Q: What surface of the target, acylphosphatase from Cyanophyceae, does this 93-residue minibinder cover?

The target sequence: MEQIRAVVHGVVQGVGFRYHTRHTAQQLGVKGFVRNQPDGTVEIVAVGTSDQLNSLLDWANQGPVSAQVTKVEVDPHTGSAHFDDFTIER

The starting binder: MKLVRKIKAKLAGENWTLEIFKNKKGKYLVDGTPDKENPDDFIILIVKKEKDAIFRIKELKGMPPEFLLDWIEDAKKNKEQFMKAKKQFEKEQ

Computed backbone of the complex, before any changes:
Amino acid sequence: MEQIRAVVHGVVQGVGFRYHTRHTAQQLGVKGFVRNQPDGTVEIVAVGTSDQLNSLLDWANQGPVSAQVTKVEVDPHTGSAHFDDFTIER
Amino acid sequence: MKLVRKIKAKLAGENWTLEIFKNKKGKYLVDGTPDKENPDDFIILIVKKEKDAIFRIKELKGMPPEFLLDWIEDAKKNKEQFMKAKKQFEKEQ
């Protein structure tokens, strides 16, 4: 199991990004959370296998069709909390 | 721009009108507002295909209210960005 923190830039708030991230993560079996940040970005903290996390990141680089993703910054050295599910944080 | 479709829906317990427009660049705008005087809330989505606009509207209609309210609140917090995008869509004629 690995953990990442990703920060998604672009037109990514108000387009259903958090909702679709949760749906995708749950289908992949990824645990963690997604939240909006005050600077207009979306933060994803995710725990899973390398294949699961790569699949989630591949999705996040595109986002839902209503989003415009310009950059995804990833930090593979994020410390971990224990997660039982994938949730939307506020 | 050209009105393609007009949809009435109940979203999070309120009546809304959602309109799909097409511009000359082939893009589609979903422009939603509550059916009340001087509404504050809105939904603005710009997509490349009509089927994506229709799917997004179906998704909004079936969405659990707490997620829909989050979506609407996020849009309001980013209002300038969405209004600018709508104006750009209208100018691409």

A: It covers the target's loop from Val11 to Gly16, the adjoining helix bearing Arg18, Tyr19 and His20, and another loop at Val65 and Ser66. It also reaches target Asn36, Ile88 and Arg90. The binder's second helix runs along the Val11 loop, while its first helix and fourth strand meet the Val65 loop. All structures and binding outcomes here are predicted rather than measured.

Q: With the starting design as the current lead, what does p.Glu59Arg/p.Phe67Ser do?

A: Predicted binding is much weaker. In the lead, binder Glu59 hydrogen-bonds to target His20, and binder Phe67 rests against target Tyr19 and Ile88. The candidate reverses a charge and removes an aromatic ring, but it cannot be placed reliably on the target, and this result alone doesn't separate the swaps.

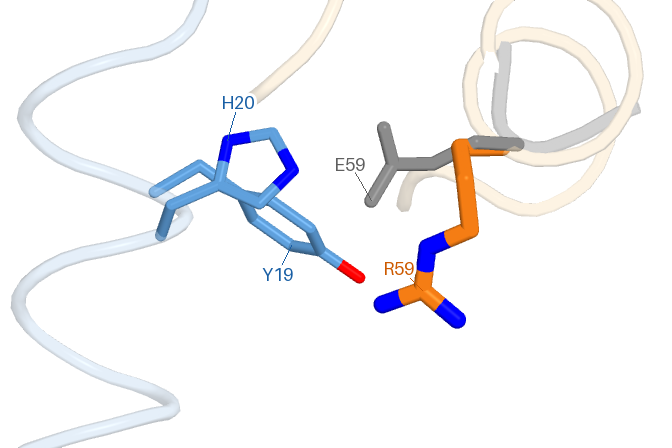
The p.Glu59Arg swap, overlaid on the lead's pose, with the old side chain gray, the new one orange, and target Tyr19 and His20 blue. Only one of the repeated predictions is pictured each time, with dashes for its possible hydrogen bonds; a bond that most other predictions lack is treated as absent in the text.

Q: What about p.Trp71Phe, in the second helix?

A: Predicted affinity decreases. Binder Trp71 lies over target Gly14, Val15 and Gly16 and hydrogen-bonds to the Gly14 backbone. Phenylalanine, smaller and lacking the ring NH, keeps only Val15 and Gly16. Losing Gly14 may be the cost in this setting, despite a new hydrogen bond from binder Arg56 to target Ser66.

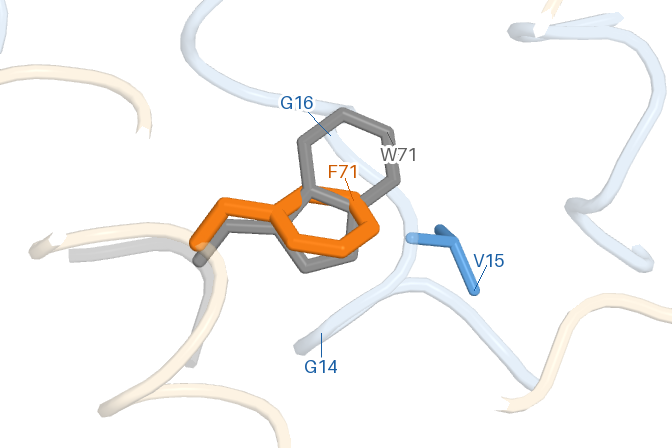
The p.Trp71Phe swap beside target Gly14, Val15 and Gly16.

Q: And p.Phe82Thr, further along that helix?

A: It is predicted to weaken binding greatly. Binder Phe82 covers target Gly14 and Val15, and with threonine no dependable arrangement of the complex emerges. Glycine leaves the backbone exposed for a flat ring to lie against, which a short, polar side chain probably cannot imitate.

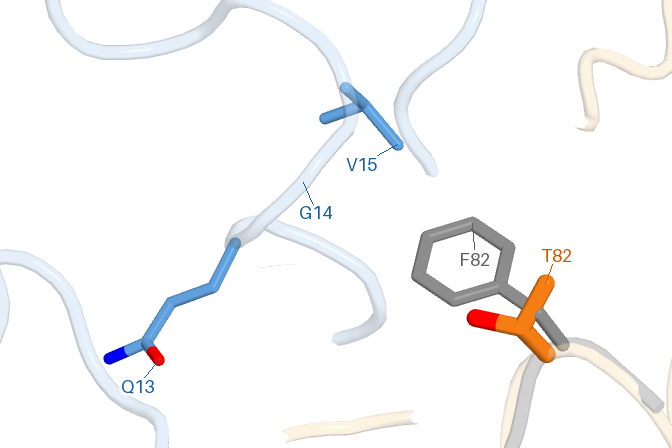
The p.Phe82Thr swap, overlaid on the lead's pose, near target Gln13, Gly14 and Val15.

Q: How does p.Glu59His fare, in the first helix?

A: Predicted affinity decreases sharply. The candidate's position is uncertain, so its contacts are unknown. Histidine is polar, but it lacks glutamate's negative charge and flexibility, and may be unable to reproduce the hydrogen bond to target His20.

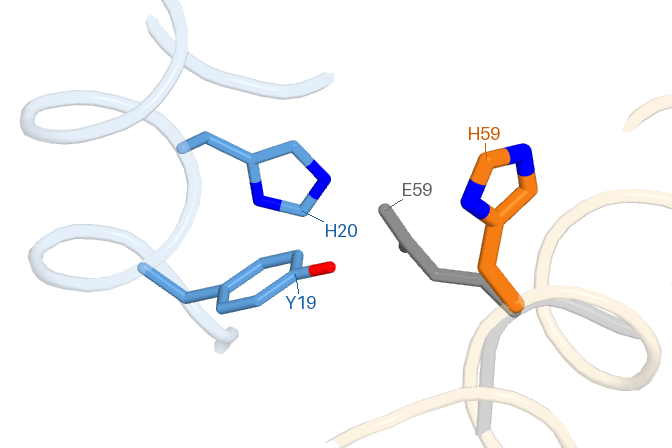
The p.Glu59His swap, superimposed on the lead's pose, by target Tyr19 and His20.

Q: What happens with p.Glu59Arg alone?

A: Predicted binding is far weaker, again without a trustworthy placement. This swap is therefore damaging even with binder Phe67 intact. Together with the histidine result, it suggests that the spot beside target His20 favors a carboxylate.

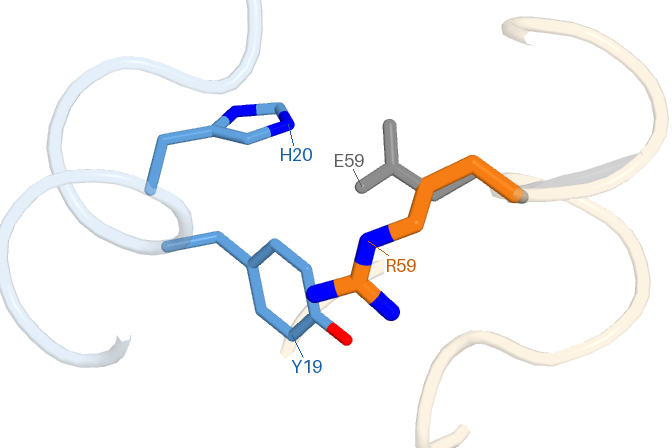
The p.Glu59Arg swap, set onto the lead's pose, by target Tyr19 and His20.

Q: What does p.Ala75Asn do in the second helix?

A: Predicted affinity increases, and this candidate becomes the current lead. Binder Ala75 only grazes target Gly14, whereas asparagine hydrogen-bonds to its backbone, a natural partner for an amide. Binder Arg56 also gains hydrogen bonds to target Ser66 and the backbones of Val15 and Val65, so the benefit may not be purely local.

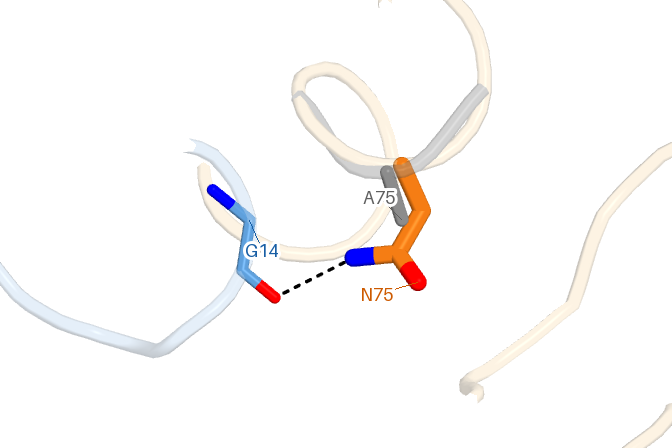
The p.Ala75Asn swap next to target Gly14.

Q: How about p.Leu45Phe/p.Asn75His?

A: The pair is predicted to weaken binding greatly. Binder Phe45, in the fourth strand, touches target Ser66 as leucine does, and binder His75 keeps the bond to target Gly14. However, binder Val47 loses target Val65 and Ser66, and binder Arg56 loses its bond to the Val65 backbone. Added bulk may push the binder off that loop, though either swap could be responsible.

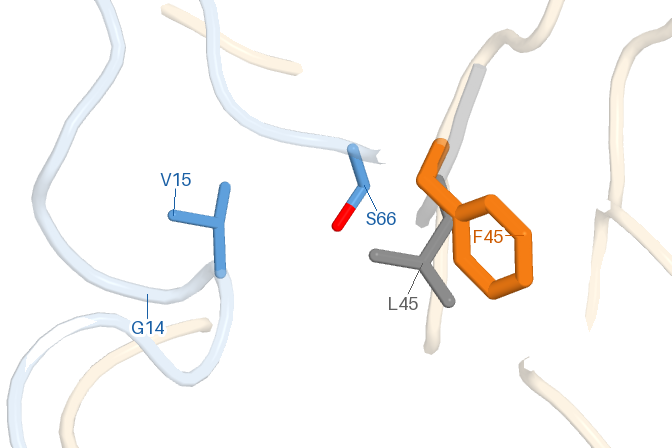
The p.Leu45Phe swap among target Gly14, Val15 and Ser66.

Q: What comes of p.Met63Lys/p.Gln81Glu?

A: Predicted binding is much weaker. In the lead, binder Met63 reaches from a loop to target Tyr19, and binder Gln81 leans on target Val11. Both swaps bring charge to largely nonpolar surfaces, a plausible penalty, but the candidate has no reliable placement and neither swap can be singled out.

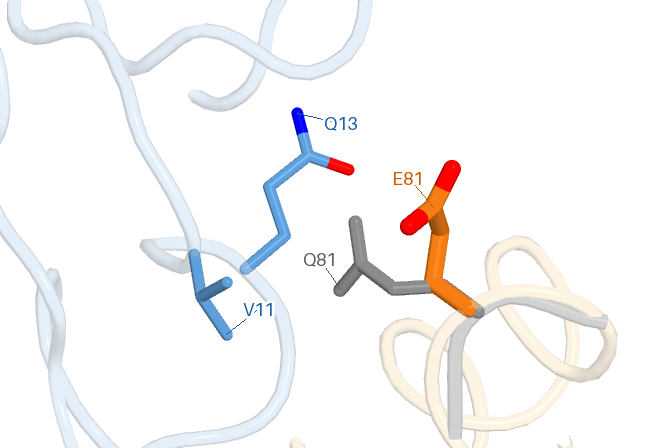
The p.Gln81Glu swap, overlaid on the lead's pose, near target Val11 and Gln13.

Q: And p.Asp52Glu, in the first helix?

A: Predicted affinity decreases steeply. Glutamate keeps the charge, adds a methylene group, and touches target Val65 just as aspartate does. The contacts don't explain the loss.

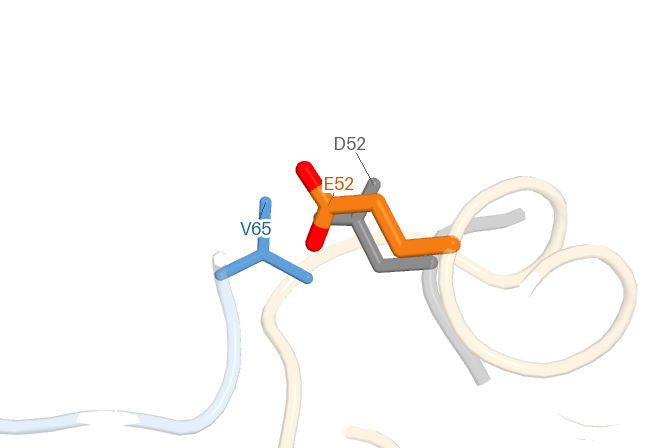
The p.Asp52Glu swap beside target Val65.

Q: What is the effect of p.Phe82Ala?

A: Predicted binding is far weaker, and the binder's position becomes uncertain. Alanine is nonpolar, yet it leaves no ring to cover target Gly14 and Val15. Taken with threonine, it suggests that size and shape matter here.

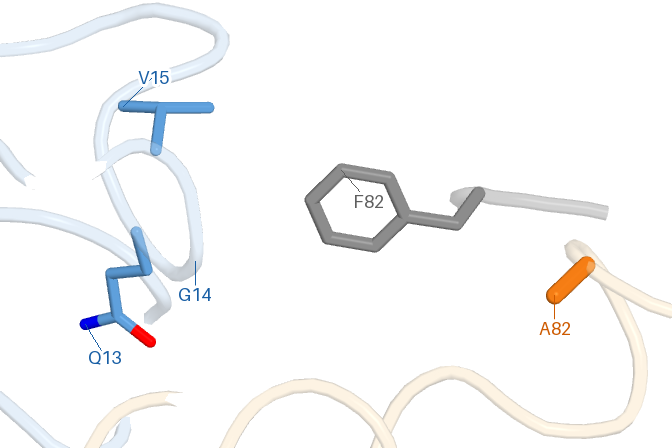
The p.Phe82Ala swap near target Gln13, Gly14 and Val15.

Q: What about p.Ala85Leu, about a helical turn further on?

A: It is predicted to strengthen binding, so Leu85 joins Asn75 in the current lead. Alanine makes no consistent contact with the target, while leucine reaches target Val11, and binder Phe82 now meets that valine too. The longer side chain appears to complete a small hydrophobic cluster.

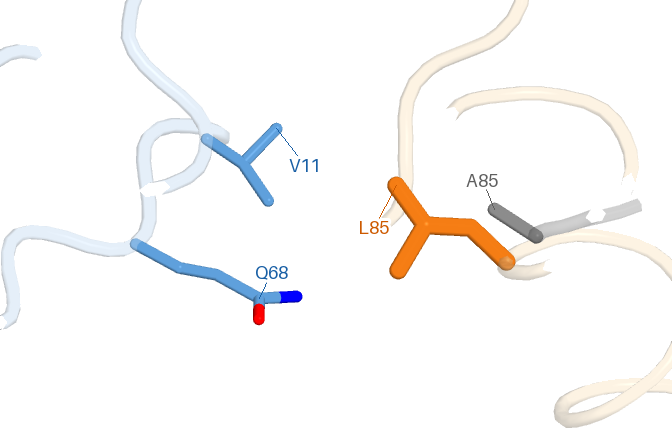
The p.Ala85Leu swap with target Val11 and Gln68.

Q: How does p.Phe82His do on that lead?

A: Predicted affinity decreases greatly. Histidine touches target Gly14 and hydrogen-bonds to its backbone, but gives up Val11 and Val15. Binder Arg56 and Asp74 also lose contacts with this loop, while binder Phe67 and Trp71 pick up target Arg22 and His20, respectively. A polar ring seems a poor substitute for hydrophobic cover of the valines.

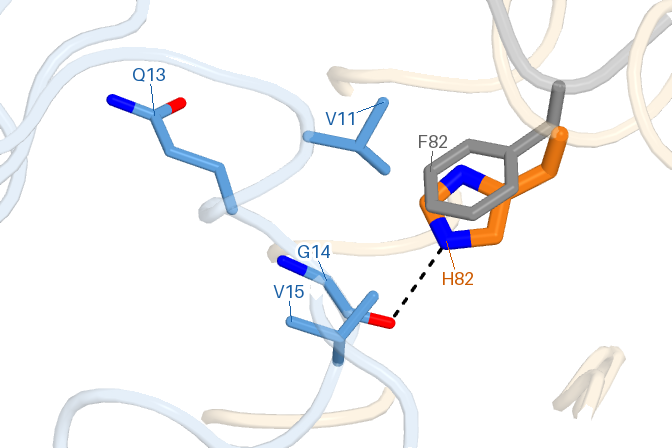
The p.Phe82His swap among target Val11, Gln13, Gly14 and Val15.

Q: What do the loop swaps p.Glu37Pro/p.Pro64Glu do?

A: Predicted binding is weaker. Binder position 37 has no lasting target contact either way. Binder Pro64 brushes target Tyr19, which glutamate doesn't, and binder Asp74 loses its contact with target Gln13. Proline restricts the backbone, so loop shape may be involved, but the contacts explain little.

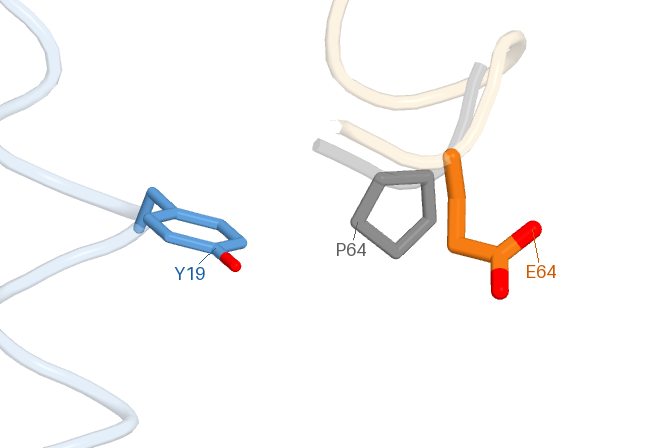
The p.Pro64Glu swap near target Tyr19.

Q: And p.Arg56Ile/p.Asn75Gln?

A: Predicted binding is stronger, and both swaps enter the current lead alongside Leu85. Binder Ile56 gives up arginine's hydrogen bonds but stays against target Val65, a good chemical match. Binder Gln75 keeps the backbone bond to target Gly14 and, being longer, also nestles against it. Meanwhile binder Asp74 loses its contact with target Gln13 and its bond to Gly14. Closer packing may outweigh the lost bonds, though this candidate can't divide the credit.

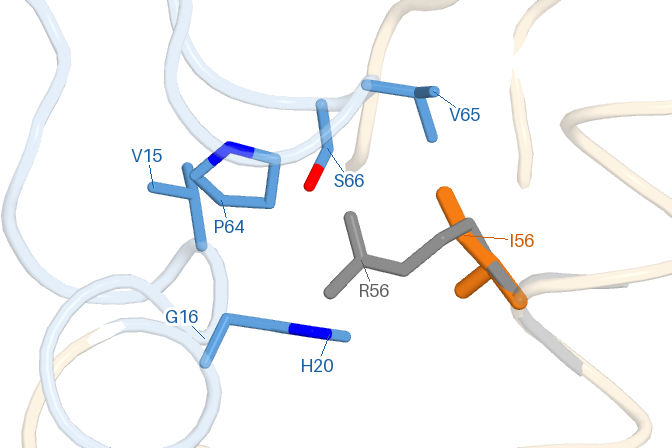
The p.Arg56Ile swap with target Val15, His20, Val65 and Ser66.

Q: What does p.Trp71Phe do in this background?

A: Predicted affinity is essentially unchanged, and the lead keeps Trp71. Phenylalanine again lacks the hydrogen bond, but this time it stays against target Gly14 as well as Val15 and Gly16. Comparing the two backgrounds suggests that covering this stretch matters more than bonding to it.

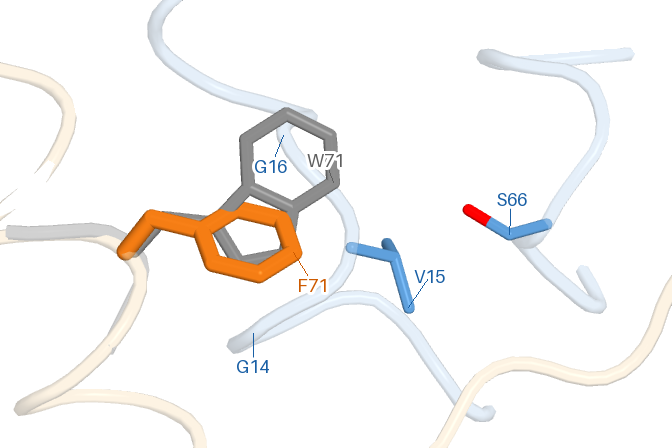
The p.Trp71Phe swap beside target Gly14, Val15, Gly16 and Ser66.

Q: How about p.Phe67Tyr?

A: Predicted binding stays about the same, so Phe67 remains. Either ring sits against target Tyr19 and Ile88, and the tyrosine hydroxyl adds a hydrogen bond to target Arg22. That bond may simply replace ones to water, for little net gain.

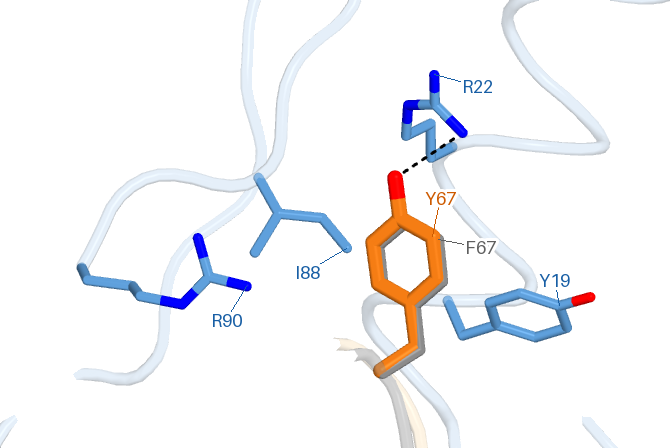
The p.Phe67Tyr swap among target Tyr19, Arg22, Ile88 and Arg90.

Q: What happens with p.Gln75Asn/p.Phe82His?

A: Together they are predicted to weaken binding greatly. Binder Asn75 now only skims target Gly14, without the hydrogen bond that glutamine makes. Binder His82 bonds to that backbone but loses target Val11 and Val15, so the grip on the loop appears to loosen at both positions.

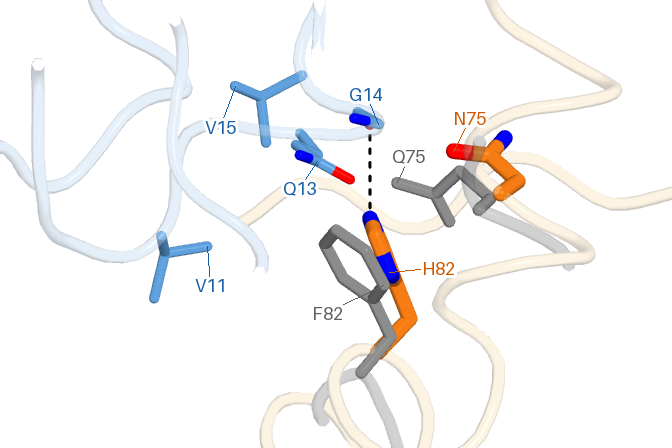
The p.Gln75Asn/p.Phe82His swaps near target Val11, Gln13, Gly14 and Val15.

Q: And p.Phe82His with Gln75 left in place?

A: Predicted affinity decreases, though less than with the pair, suggesting that glutamine serves better than asparagine alongside His82. The histidine touches target Gly14 and bonds to the Gln13 backbone, but again misses both valines. Binder Phe67 and Trp71 gain target Arg22 and His20, while binder Lys77 comes close to target Arg90, a possible repulsion.

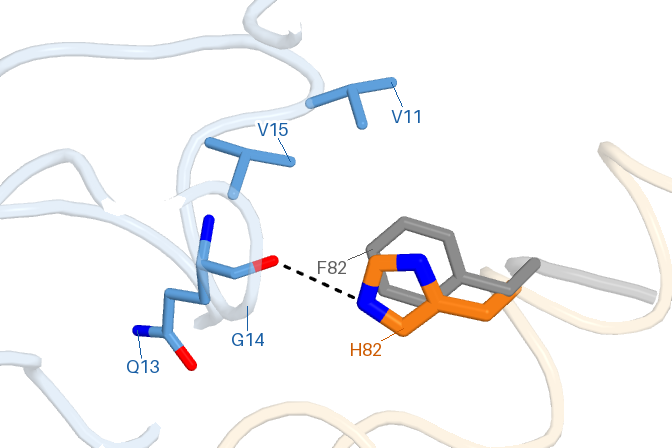
The p.Phe82His swap beside target Val11, Gln13, Gly14 and Val15.

Q: What does p.Lys84Glu do?

A: Predicted binding is much the same, and the lead keeps Lys84. Although this position is on the second helix, neither side chain engages the target steadily, which probably explains why reversing the charge is tolerated.

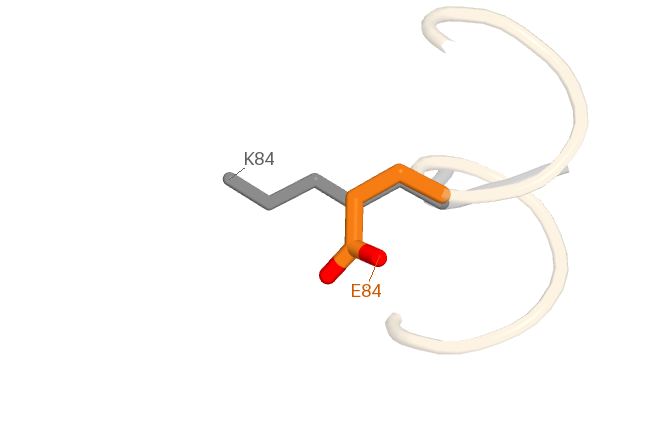
The p.Lys84Glu swap, with no target residue near enough to be drawn.

Q: Which design comes out best overall?

A: The one carrying p.Arg56Ile/p.Ala75Gln/p.Ala85Leu. Its predicted binding is much stronger than the starting design's, and its interface is modelled with confidence.

Its sequence: MKLVRKIKAKLAGENWTLEIFKNKKGKYLVDGTPDKENPDDFIILIVKKEKDAIFIIKELKGMPPEFLLDWIEDQKKNKEQFMKLKKQFEKEQ

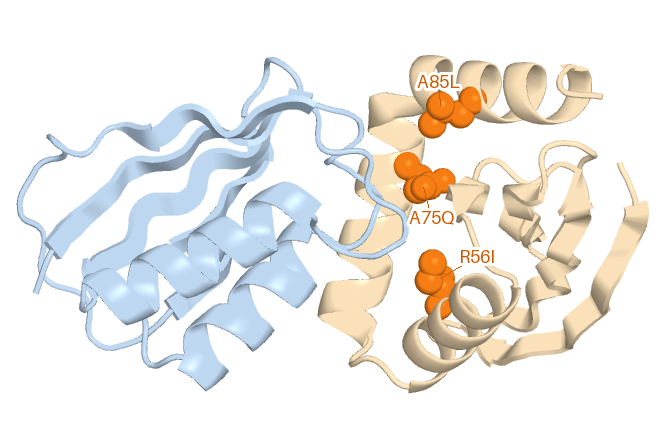
The whole final complex, with the target pale blue, the binder pale orange, and side chains that differ from the start as orange spheres.

Q: So what does this target want from a binder?

A: The predictions favor close, largely hydrophobic cover of the target's loop from Val11 to Gly16. On the binder, that means phenylalanine at 82, leucine at 85, an amide at 75 that reaches the target's Gly14 backbone, and an aromatic ring at 71, where tryptophan is the more dependable choice. They also favor binder Glu59 opposite target His20.

The preferred design sets binder Val47, Asp52 and Ile56 against target Val65, binder Leu45 against target Ser66, and binder Met63 and a phenylalanine at 67 against target Tyr19, with tyrosine at 67 doing about as well. Binder Asp70 and Asp74 form salt bridges with target Arg90 and Arg18, respectively, although no candidate tests them.

The predictions disfavor small or polar residues at binder position 82, arginine or histidine at 59, and glutamate at 52. Rings at 45 and 75, charges at 63 and 81, and the loop swaps at 37 and 64 are disfavored as pairs. Throughout, an added hydrogen bond is no guarantee of stronger predicted binding, especially when it costs packing against the target's valines.